Student: The target is an HTH arsR-type domain-containing protein: MCNSNDSDVKAKFIRGFADKTRLQILQCMMDGEKTVSEIVEITQGNQSNISQHLNCLKGCGIILGRQEGKYVHYSLRNKQIEQLLTMFDVVFREVQNAVASCDKNDACLSQKGENAHDR

The starting antibody Fv is: VH: QVQLVQSGAEVKKPGSSVKVSCKASGGSSSIPFLSWVRQAPGQGLEYLGWIFSLLGTTKYNEKFKGRVTITADKSTSTAYMELSSLRSEDTAVYYCARGNRGESHSLFNFEYWGQGTMVTVSS VL: DVVMTQSPLSLPVTLGQPASISCRSSQSLVDSYGYIFLYWFQQRPGQSPRRLIYKGSVRSSGVPDRFSGSGSGTDFTLKISRVEAEDVGVYYCMQSIQLPLTFGQGTKLEIK

Predicted starting complex, target first:
Amino acid sequence: MCNSNDSDVKAKFIRGFADKTRLQILQCMMDGEKTVSEIVEITQGNQSNISQHLNCLKGCGIILGRQEGKYVHYSLRNKQIEQLLTMFDVVFREVQNAVASCDKNDACLSQKGENAHDR
Amino acid sequence: QVQLVQSGAEVKKPGSSVKVSCKASGGSSSIPFLSWVRQAPGQGLEYLGWIFSLLGTTKYNEKFKGRVTITADKSTSTAYMELSSLRSEDTAVYYCARGNRGESHSLFNFEYWGQGTMVTVSS
Amino acid sequence: DVVMTQSPLSLPVTLGQPASISCRSSQSLVDSYGYIFLYWFQQRPGQSPRRLIYKGSVRSSGVPDRFSGSGSGTDFTLKISRVEAEDVGVYYCMQSIQLPLTFGQGTKLEIK
Repeated sequence: MCNSNDSDVKAKFIRGFADKTRLQILQCMMDGEKTVSEIVEITQGNQSNISQHLNCLKGCGIILGRQEGKYVHYSLRNKQIEQLLTMFDVVFREVQNAVASCDKNDACLSQKGENAHDR
Repeated sequence: QVQLVQSGAEVKKPGSSVKVSCKASGGSSSIPFLSWVRQAPGQGLEYLGWIFSLLGTTKYNEKFKGRVTITADKSTSTAYMELSSLRSEDTAVYYCARGNRGESHSLFNFEYWGQGTMVTVSS
Repeated sequence: DVVMTQSPLSLPVTLGQPASISCRSSQSLVDSYGYIFLYWFQQRPGQSPRRLIYKGSVRSSGVPDRFSGSGSGTDFTLKISRVEAEDVGVYYCMQSIQLPLTFGQGTKLEIK
């Protein structure tokens, strides 16, 4: 039973991972849950920017938040997300040279960067 | 019940390098985040740097001007600290340390410490 | 760098009497959420450091309740209500709000 609109929603889901900072944040949680402070310590990034990415990842269903008073402990949604991230790495290592030198892909991504709040 | 077990004592000449290992064992032994601290004889504690092995991210105390290199081997749960261009002032006990997950909102909450590795630099 | 200043550096104490160690930082160790990035470590002779206190005042598991931490902002205190022979050693404060991590100079506690 195939749903023709599943591709649009699936593409939206996949786009949730397609950001350098988000990929780094997700790796921070591969060994367990983390707070914003801990993710900032690892990435040495801007706390407001990290919080924005976490909110987006949570809104996309990729991560969960566990409330502890005024703090949130973020984790990967489940083992299947963890396995997906692992498989991304396995496949990426096979194609990484081709991807790194693909000028056409870079051009397409630049044209679609509408919400540049990261500046 | 995590234990951090370090390599044995070393005696080195000035100008050489030393590489100290720190292996996690017991309990839940996957430790992607690890820090290094040293203590010269009769002196206080001094931070060297840290590694997050899942990203390969490292950060060093600038005081050491690139003489410190921290690496990790995830397959063996072992981290390494290498100090190059050794000087007599580098004579110290070197410790690895890590935090305990869920107790703190900082990875530097050093609940677990290795037993220490004495490095002696003498001519 | 955040400067951590301990006092006293040497602390002789009579068994059973209280002891108090001060730690002052050159900037606040409290974040906007009220989290305190201040720790106390004990180092007994010939041993690795042992974490006593984190979050400024929370005792680590297995630390006797005669140890207490207090303070906020830039001024912190470690107190021992009744010093015992096993408390001999050097005590360090540490901050983790900013890299590089920095420690106080240490306070050597001795029984007189």

Every verdict on binding is a prediction drawn from a modelled interface, so neither structures nor outcomes are measured.

Numbering runs sequentially along each chain, with H: and L: marking the antibody's heavy and light chains and target residues unprefixed. In CDR-L1, the backbone of L:Tyr33 hydrogen-bonds to Lys70. Is binding lost with L:Tyr33Ser?

Tutor: Yes, predicted binding declines. Serine rests against Tyr71, but the Lys70 bond disappears. H:Trp50 gains contact with Glu41, while H:Phe33 leaves Ile42 and H:Leu54 leaves Met30, suggesting that the tyrosine helps seat the whole antibody. The start remains the running best.

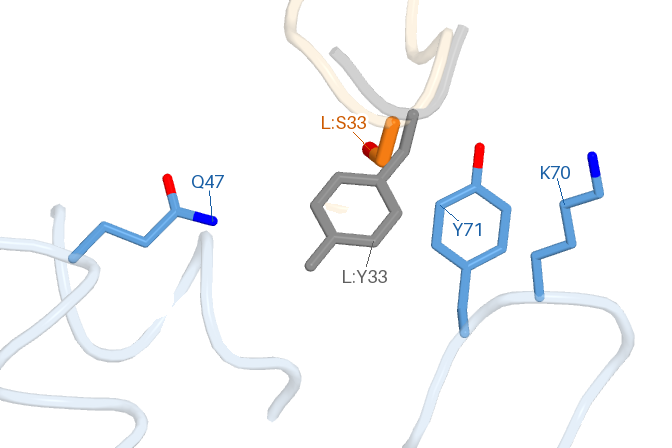
L:Tyr33Ser, with the old side chain gray, the new one orange, and target residues Gln47, Lys70 and Tyr71 blue. Each close-up shows one of several predicted models, with close polar atoms joined by dashes; the description keeps to bonds found in a majority of the models.

Student: H:Leu55 in CDR-H2 lies against the helical residues Gln24 and Gln27, and L:Tyr35 in CDR-L1 against Tyr71. Does H:Leu55Tyr with L:Tyr35Arg strengthen or weaken the complex?

Tutor: It weakens the modelled complex greatly, leaving no reliable placement. Tyrosine may crowd the helix, or arginine may be a poor replacement for an aromatic partner of Tyr71. Neither is kept.

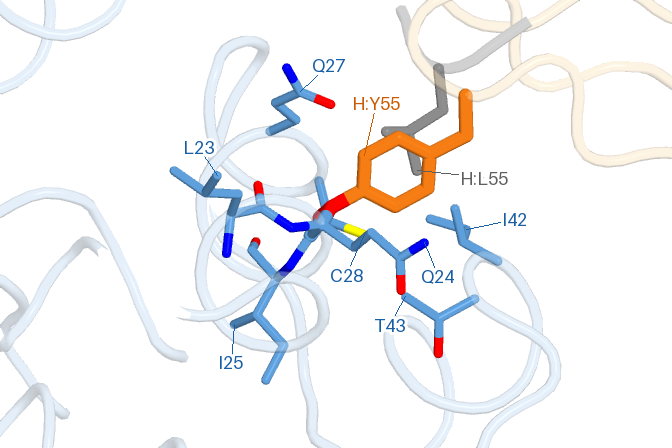
H:Leu55Tyr beside Gln24, Gln27 and Cys28.

Student: H:Leu54 in CDR-H2 touches Met30 and Asp31, H:Ser106 in CDR-H3 hydrogen-bonds to Glu41, and L:Asp31 in CDR-L1 grazes Ser37. Do H:Leu54Phe, H:Ser106Lys and L:Asp31Ser together do anything to binding at all?

Tutor: Yes, they sharply weaken predicted binding and are dropped. The mutant's position is too uncertain for contacts to show which substitution is responsible.

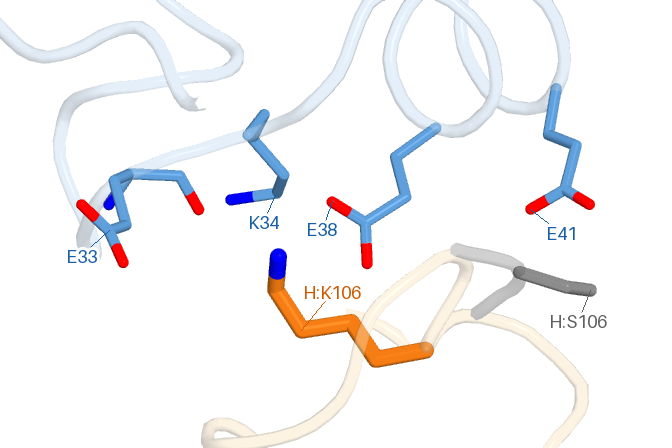
H:Ser106Lys laid onto the earlier design's pose, near Glu33, Lys34, Glu38 and Glu41.

Student: H:Phe52 in CDR-H2 sits against Cys28 and Ile42. Hypothetically, would H:Phe52Leu make the antibody worse at binding or better?

Tutor: Far worse, by prediction, with no dependable pose. Leucine is still hydrophobic, so the ring's reach and flat shape probably matter for spanning these helical residues. Phenylalanine stays.

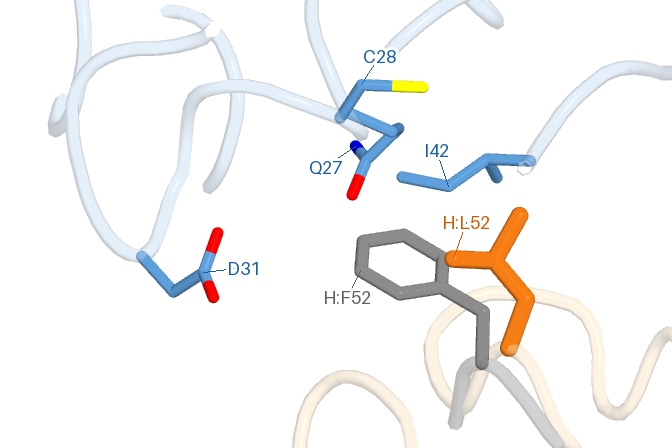
H:Phe52Leu superimposed on the earlier design's pose, with Gln27, Cys28, Asp31 and Ile42.

Student: Nearby, H:Trp50 also contacts Ile42. Summarise the binding consequence of H:Trp50His.

Tutor: Reduced binding is expected, and the arrangement is uncertain. The smaller, more polar histidine probably covers Ile42 less well, so tryptophan is retained.

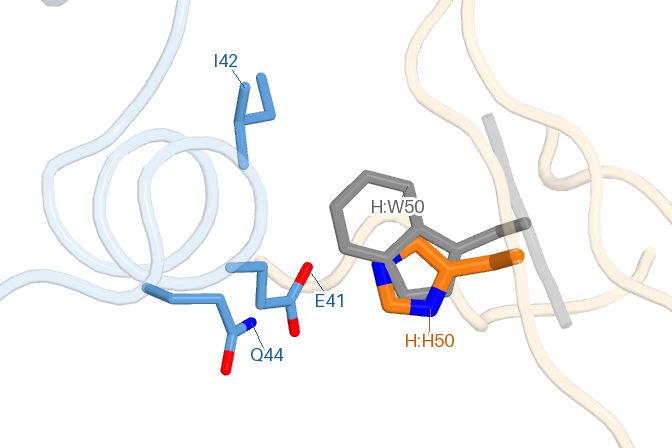
H:Trp50His near Glu41, Ile42 and Gln44.

Student: H:Leu107 in CDR-H3 nestles among Lys34, Glu38 and Ile42, with its backbone hydrogen-bonded to Glu41. Is binding lost with H:Leu107Ile?

Tutor: Yes, computed binding declines. Isoleucine keeps the backbone bond and touches Glu38, Glu41 and Ile42, but loses Lys34. Branching closer to the backbone may fit this hollow less well. Leucine stays.

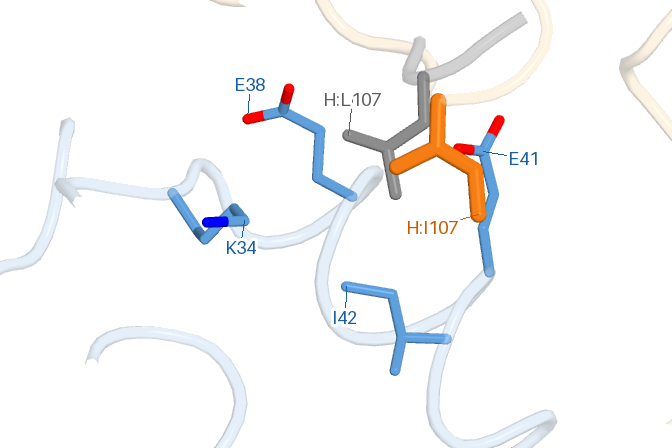
H:Leu107Ile among Lys34, Glu38, Glu41 and Ile42.

Student: H:Trp50 and H:Leu107 both lean on Ile42, which H:Thr57 in CDR-H2 only brushes. Does combining H:Trp50Ser, H:Thr57Val and H:Leu107Gln strengthen or weaken the complex?

Tutor: It weakens it in the prediction, and no trustworthy geometry emerges. Stripping hydrophobic cover from Ile42 is a plausible cause, though the substitutions cannot be separated. The running best is still the start.

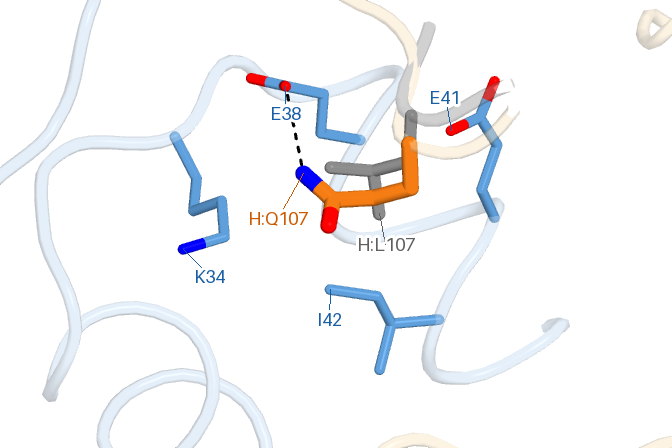
H:Leu107Gln with Lys34, Glu38, Glu41 and Ile42.

Student: H:Arg101 in CDR-H3 hydrogen-bonds to the backbone of Asp31, in a target loop. Does H:Arg101Asn do anything to binding at all?

Tutor: Yes, it strengthens predicted binding, and this mutant becomes the running best. Asparagine keeps that bond and also bonds to the Asp31 side chain. The pose shifts: H:Trp50 now touches and hydrogen-bonds to Glu41, and H:Phe52 reaches Gln27. Meanwhile H:Leu54 leaves Asp31, H:His105 leaves Thr35, and H:Ser106 loses its Glu41 bond. The short amide may let the antibody settle into a better fit.

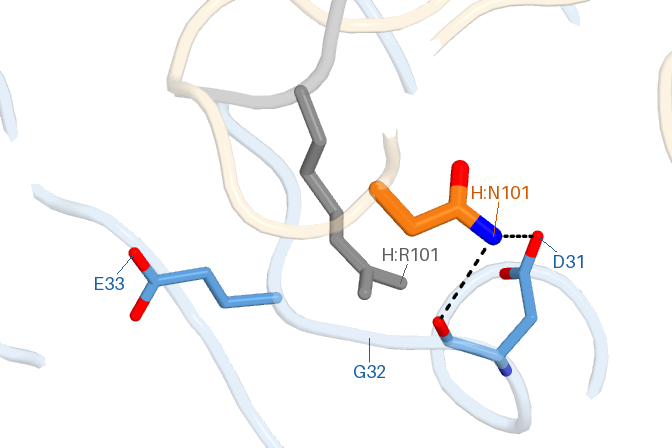
H:Arg101Asn beside Asp31, Gly32 and Glu33.

Student: In this design H:His105 in CDR-H3 rests on Tyr71, and L:Asp31 hydrogen-bonds to it. Would H:His105Tyr with L:Asp31Phe make binding worse or better?

Tutor: Much worse, as computed, with no clear placement. Phenylalanine cannot make aspartate's hydrogen bond, and larger rings may crowd the strand carrying Tyr71. Both are discarded.

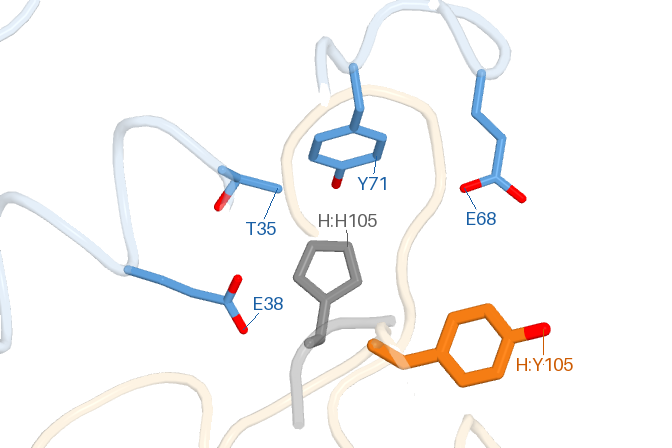
H:His105Tyr laid onto the earlier design's pose, near Thr35, Glu38, Glu68 and Tyr71.

Student: H:Ser104 in CDR-H3 skims Glu68 and His73, while L:Asp31 has its Tyr71 bond. Summarise the binding consequence of H:Ser104Thr with L:Asp31Tyr.

Tutor: Greatly reduced binding is predicted, without a settled pose, so neither carries forward. Again a ring replaces L:Asp31, which suggests that bulk is unwelcome there, although threonine's extra methyl could also contribute.

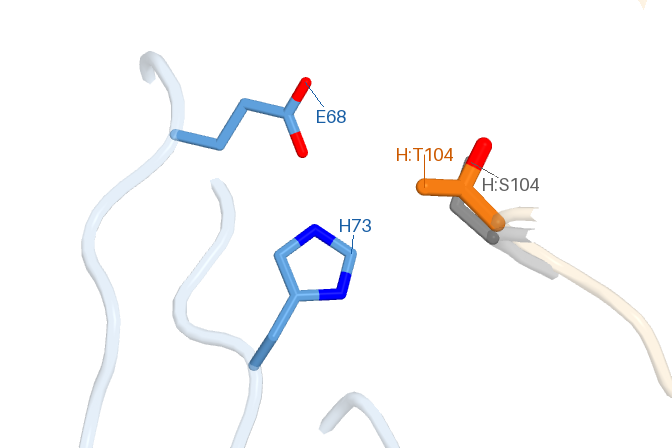
H:Ser104Thr beside Glu68 and His73.

Student: The backbone of H:Ser106 now hydrogen-bonds to Glu38, and L:Leu99 in CDR-L3 just reaches Glu41. Is binding lost with H:Ser106Lys and L:Leu99Lys?

Tutor: No, a gain is predicted, and both join the running best. H:Lys106 keeps the Glu38 bond and adds one to the backbone of Glu33, while L:Lys99 forms a salt bridge with Glu41. H:Ser104 also bonds to Glu68, and H:Phe108 meets Glu41. Positive charge plausibly suits this acidic surface, though neither lysine is tested alone. The earlier setback involving H:Ser106Lys may therefore reflect its companions or the earlier pose.

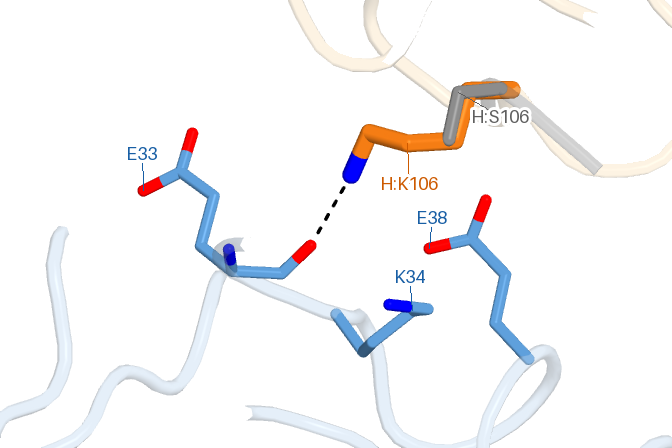
H:Ser106Lys with Glu33, Lys34 and Glu38.

Student: H:Phe52 now contacts Gln27, Cys28 and Ile42. Does H:Phe52Arg strengthen or weaken the complex?

Tutor: It severely weakens the modelled complex, whose geometry becomes unreliable. Burying a charge here is probably costly, and since leucine also fares badly, the ring itself seems important. The running best keeps it.

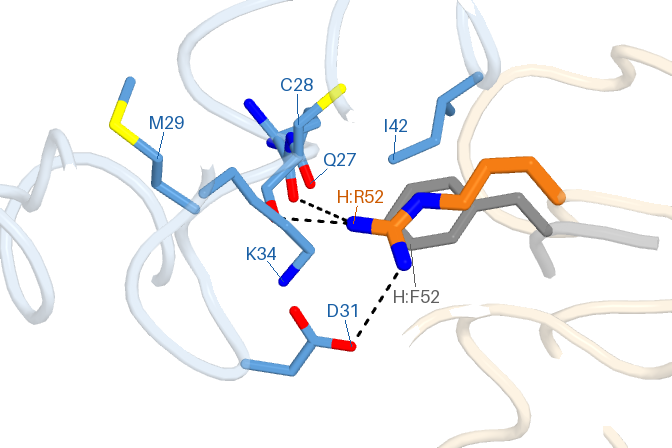
H:Phe52Arg near Gln27, Cys28, Asp31 and Ile42.

Student: H:Lys106 bonds to Glu33 and Glu38, whereas H:Asn109 in CDR-H3 and L:Leu101 in CDR-L3 have no lasting target contact. Do H:Lys106Ser, H:Asn109Ser and L:Leu101Pro do anything to binding at all?

Tutor: Not really, they are about neutral in the prediction and are not adopted. H:Ser106 retains only the Glu38 bond, and the other new residues remain unengaged. H:Ser104 loses its Glu68 bond, and L:Lys99 touches Glu41 without the salt bridge. So neither H:Lys106 nor that bridge looks indispensable, unless the other substitutions compensate.

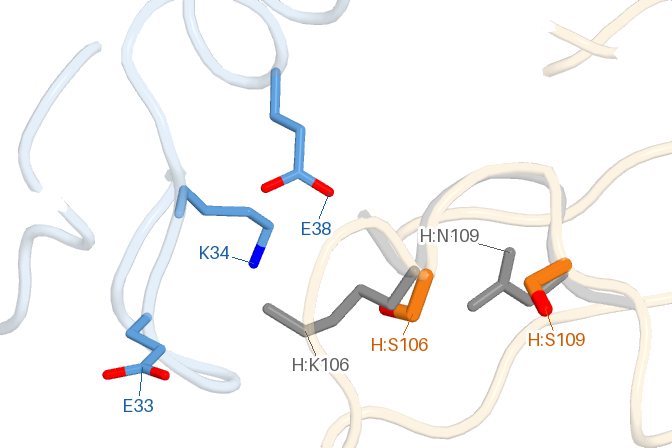
H:Lys106Ser and H:Asn109Ser, with Glu33, Lys34 and Glu38.

Student: H:Gly102 in CDR-H3, and L:Ile36 and L:Phe37 in CDR-L1, make no consistent contact with the target. Would H:Gly102Lys, L:Ile36Thr and L:Phe37Trp make binding worse or better?

Tutor: Better, as modelled, and all enter the running best. Of these, only L:Trp37 reaches the target, brushing Tyr71. H:Ser104 switches its hydrogen bond from Glu68 to Arg66. H:His105 bonds to Glu68 and lies against His73, giving up its backbone bond to Glu38, and H:Asn101 loses its bond to the Asp31 backbone. The benefit may be indirect, through CDR-H3 resettling against the strands, and no single substitution can take the credit.

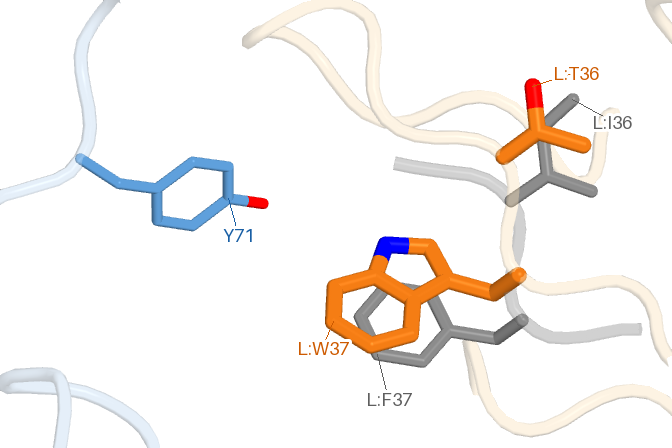
L:Phe37Trp and L:Ile36Thr, with Tyr71.

Student: H:Glu111 in CDR-H3 has no stable partner on the target. Summarise the binding consequence of H:Glu111Ala.

Tutor: Essentially unaltered binding is expected. Alanine finds no partner either, so this charge probably lies too far from the acidic surface to matter. The running best is unchanged.

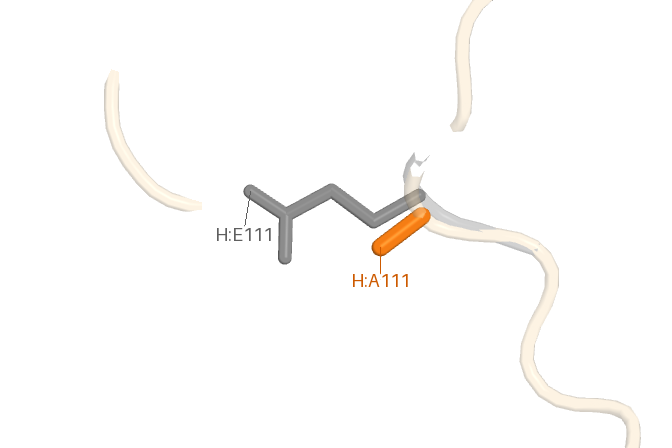
H:Glu111Ala, with no target residue close enough to draw.

Student: Which design is best overall?

Tutor: The one carrying H:Arg101Asn, H:Gly102Lys, H:Ser106Lys, L:Ile36Thr, L:Phe37Trp and L:Leu99Lys. It is predicted to bind far better than the start, with a confidently modelled interface.

Its sequence is: VH: QVQLVQSGAEVKKPGSSVKVSCKASGGSSSIPFLSWVRQAPGQGLEYLGWIFSLLGTTKYNEKFKGRVTITADKSTSTAYMELSSLRSEDTAVYYCARGNNKESHKLFNFEYWGQGTMVTVSS VL: DVVMTQSPLSLPVTLGQPASISCRSSQSLVDSYGYTWLYWFQQRPGQSPRRLIYKGSVRSSGVPDRFSGSGSGTDFTLKISRVEAEDVGVYYCMQSIQKPLTFGQGTKLEIK

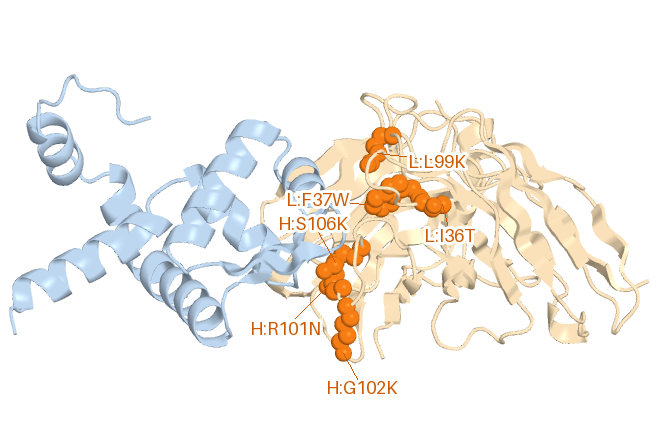
The final complex, with the target pale blue, the antibody pale orange, and side chains that differ from the start as orange spheres.

Student: What does this target want from a binder?

Tutor: The predictions favor well-fitted hydrophobic cover over Cys28 and Ile42: tryptophan at H:50, phenylalanine at H:52 and leucine at H:107, with H:Leu54 and H:Leu55 along the helix from Gln24 to Met30. At the acidic rim, they favor a short amide at H:101 and the pair of lysines at H:106 and L:99, though H:106 appears to tolerate serine. On the strands, they favor hydrogen-bonding side chains, with H:Ser104 meeting Arg66, H:His105 meeting Glu68 and L:Asp31 meeting Tyr71, alongside the rings of L:Tyr33 and L:Tyr35 against Tyr71.

They disfavor shrinking or charging the central aromatics, changing the branching at H:107, and trimming L:Tyr33 to serine. Bulky rings at L:31 also look worth avoiding, although that evidence comes only from combined substitutions.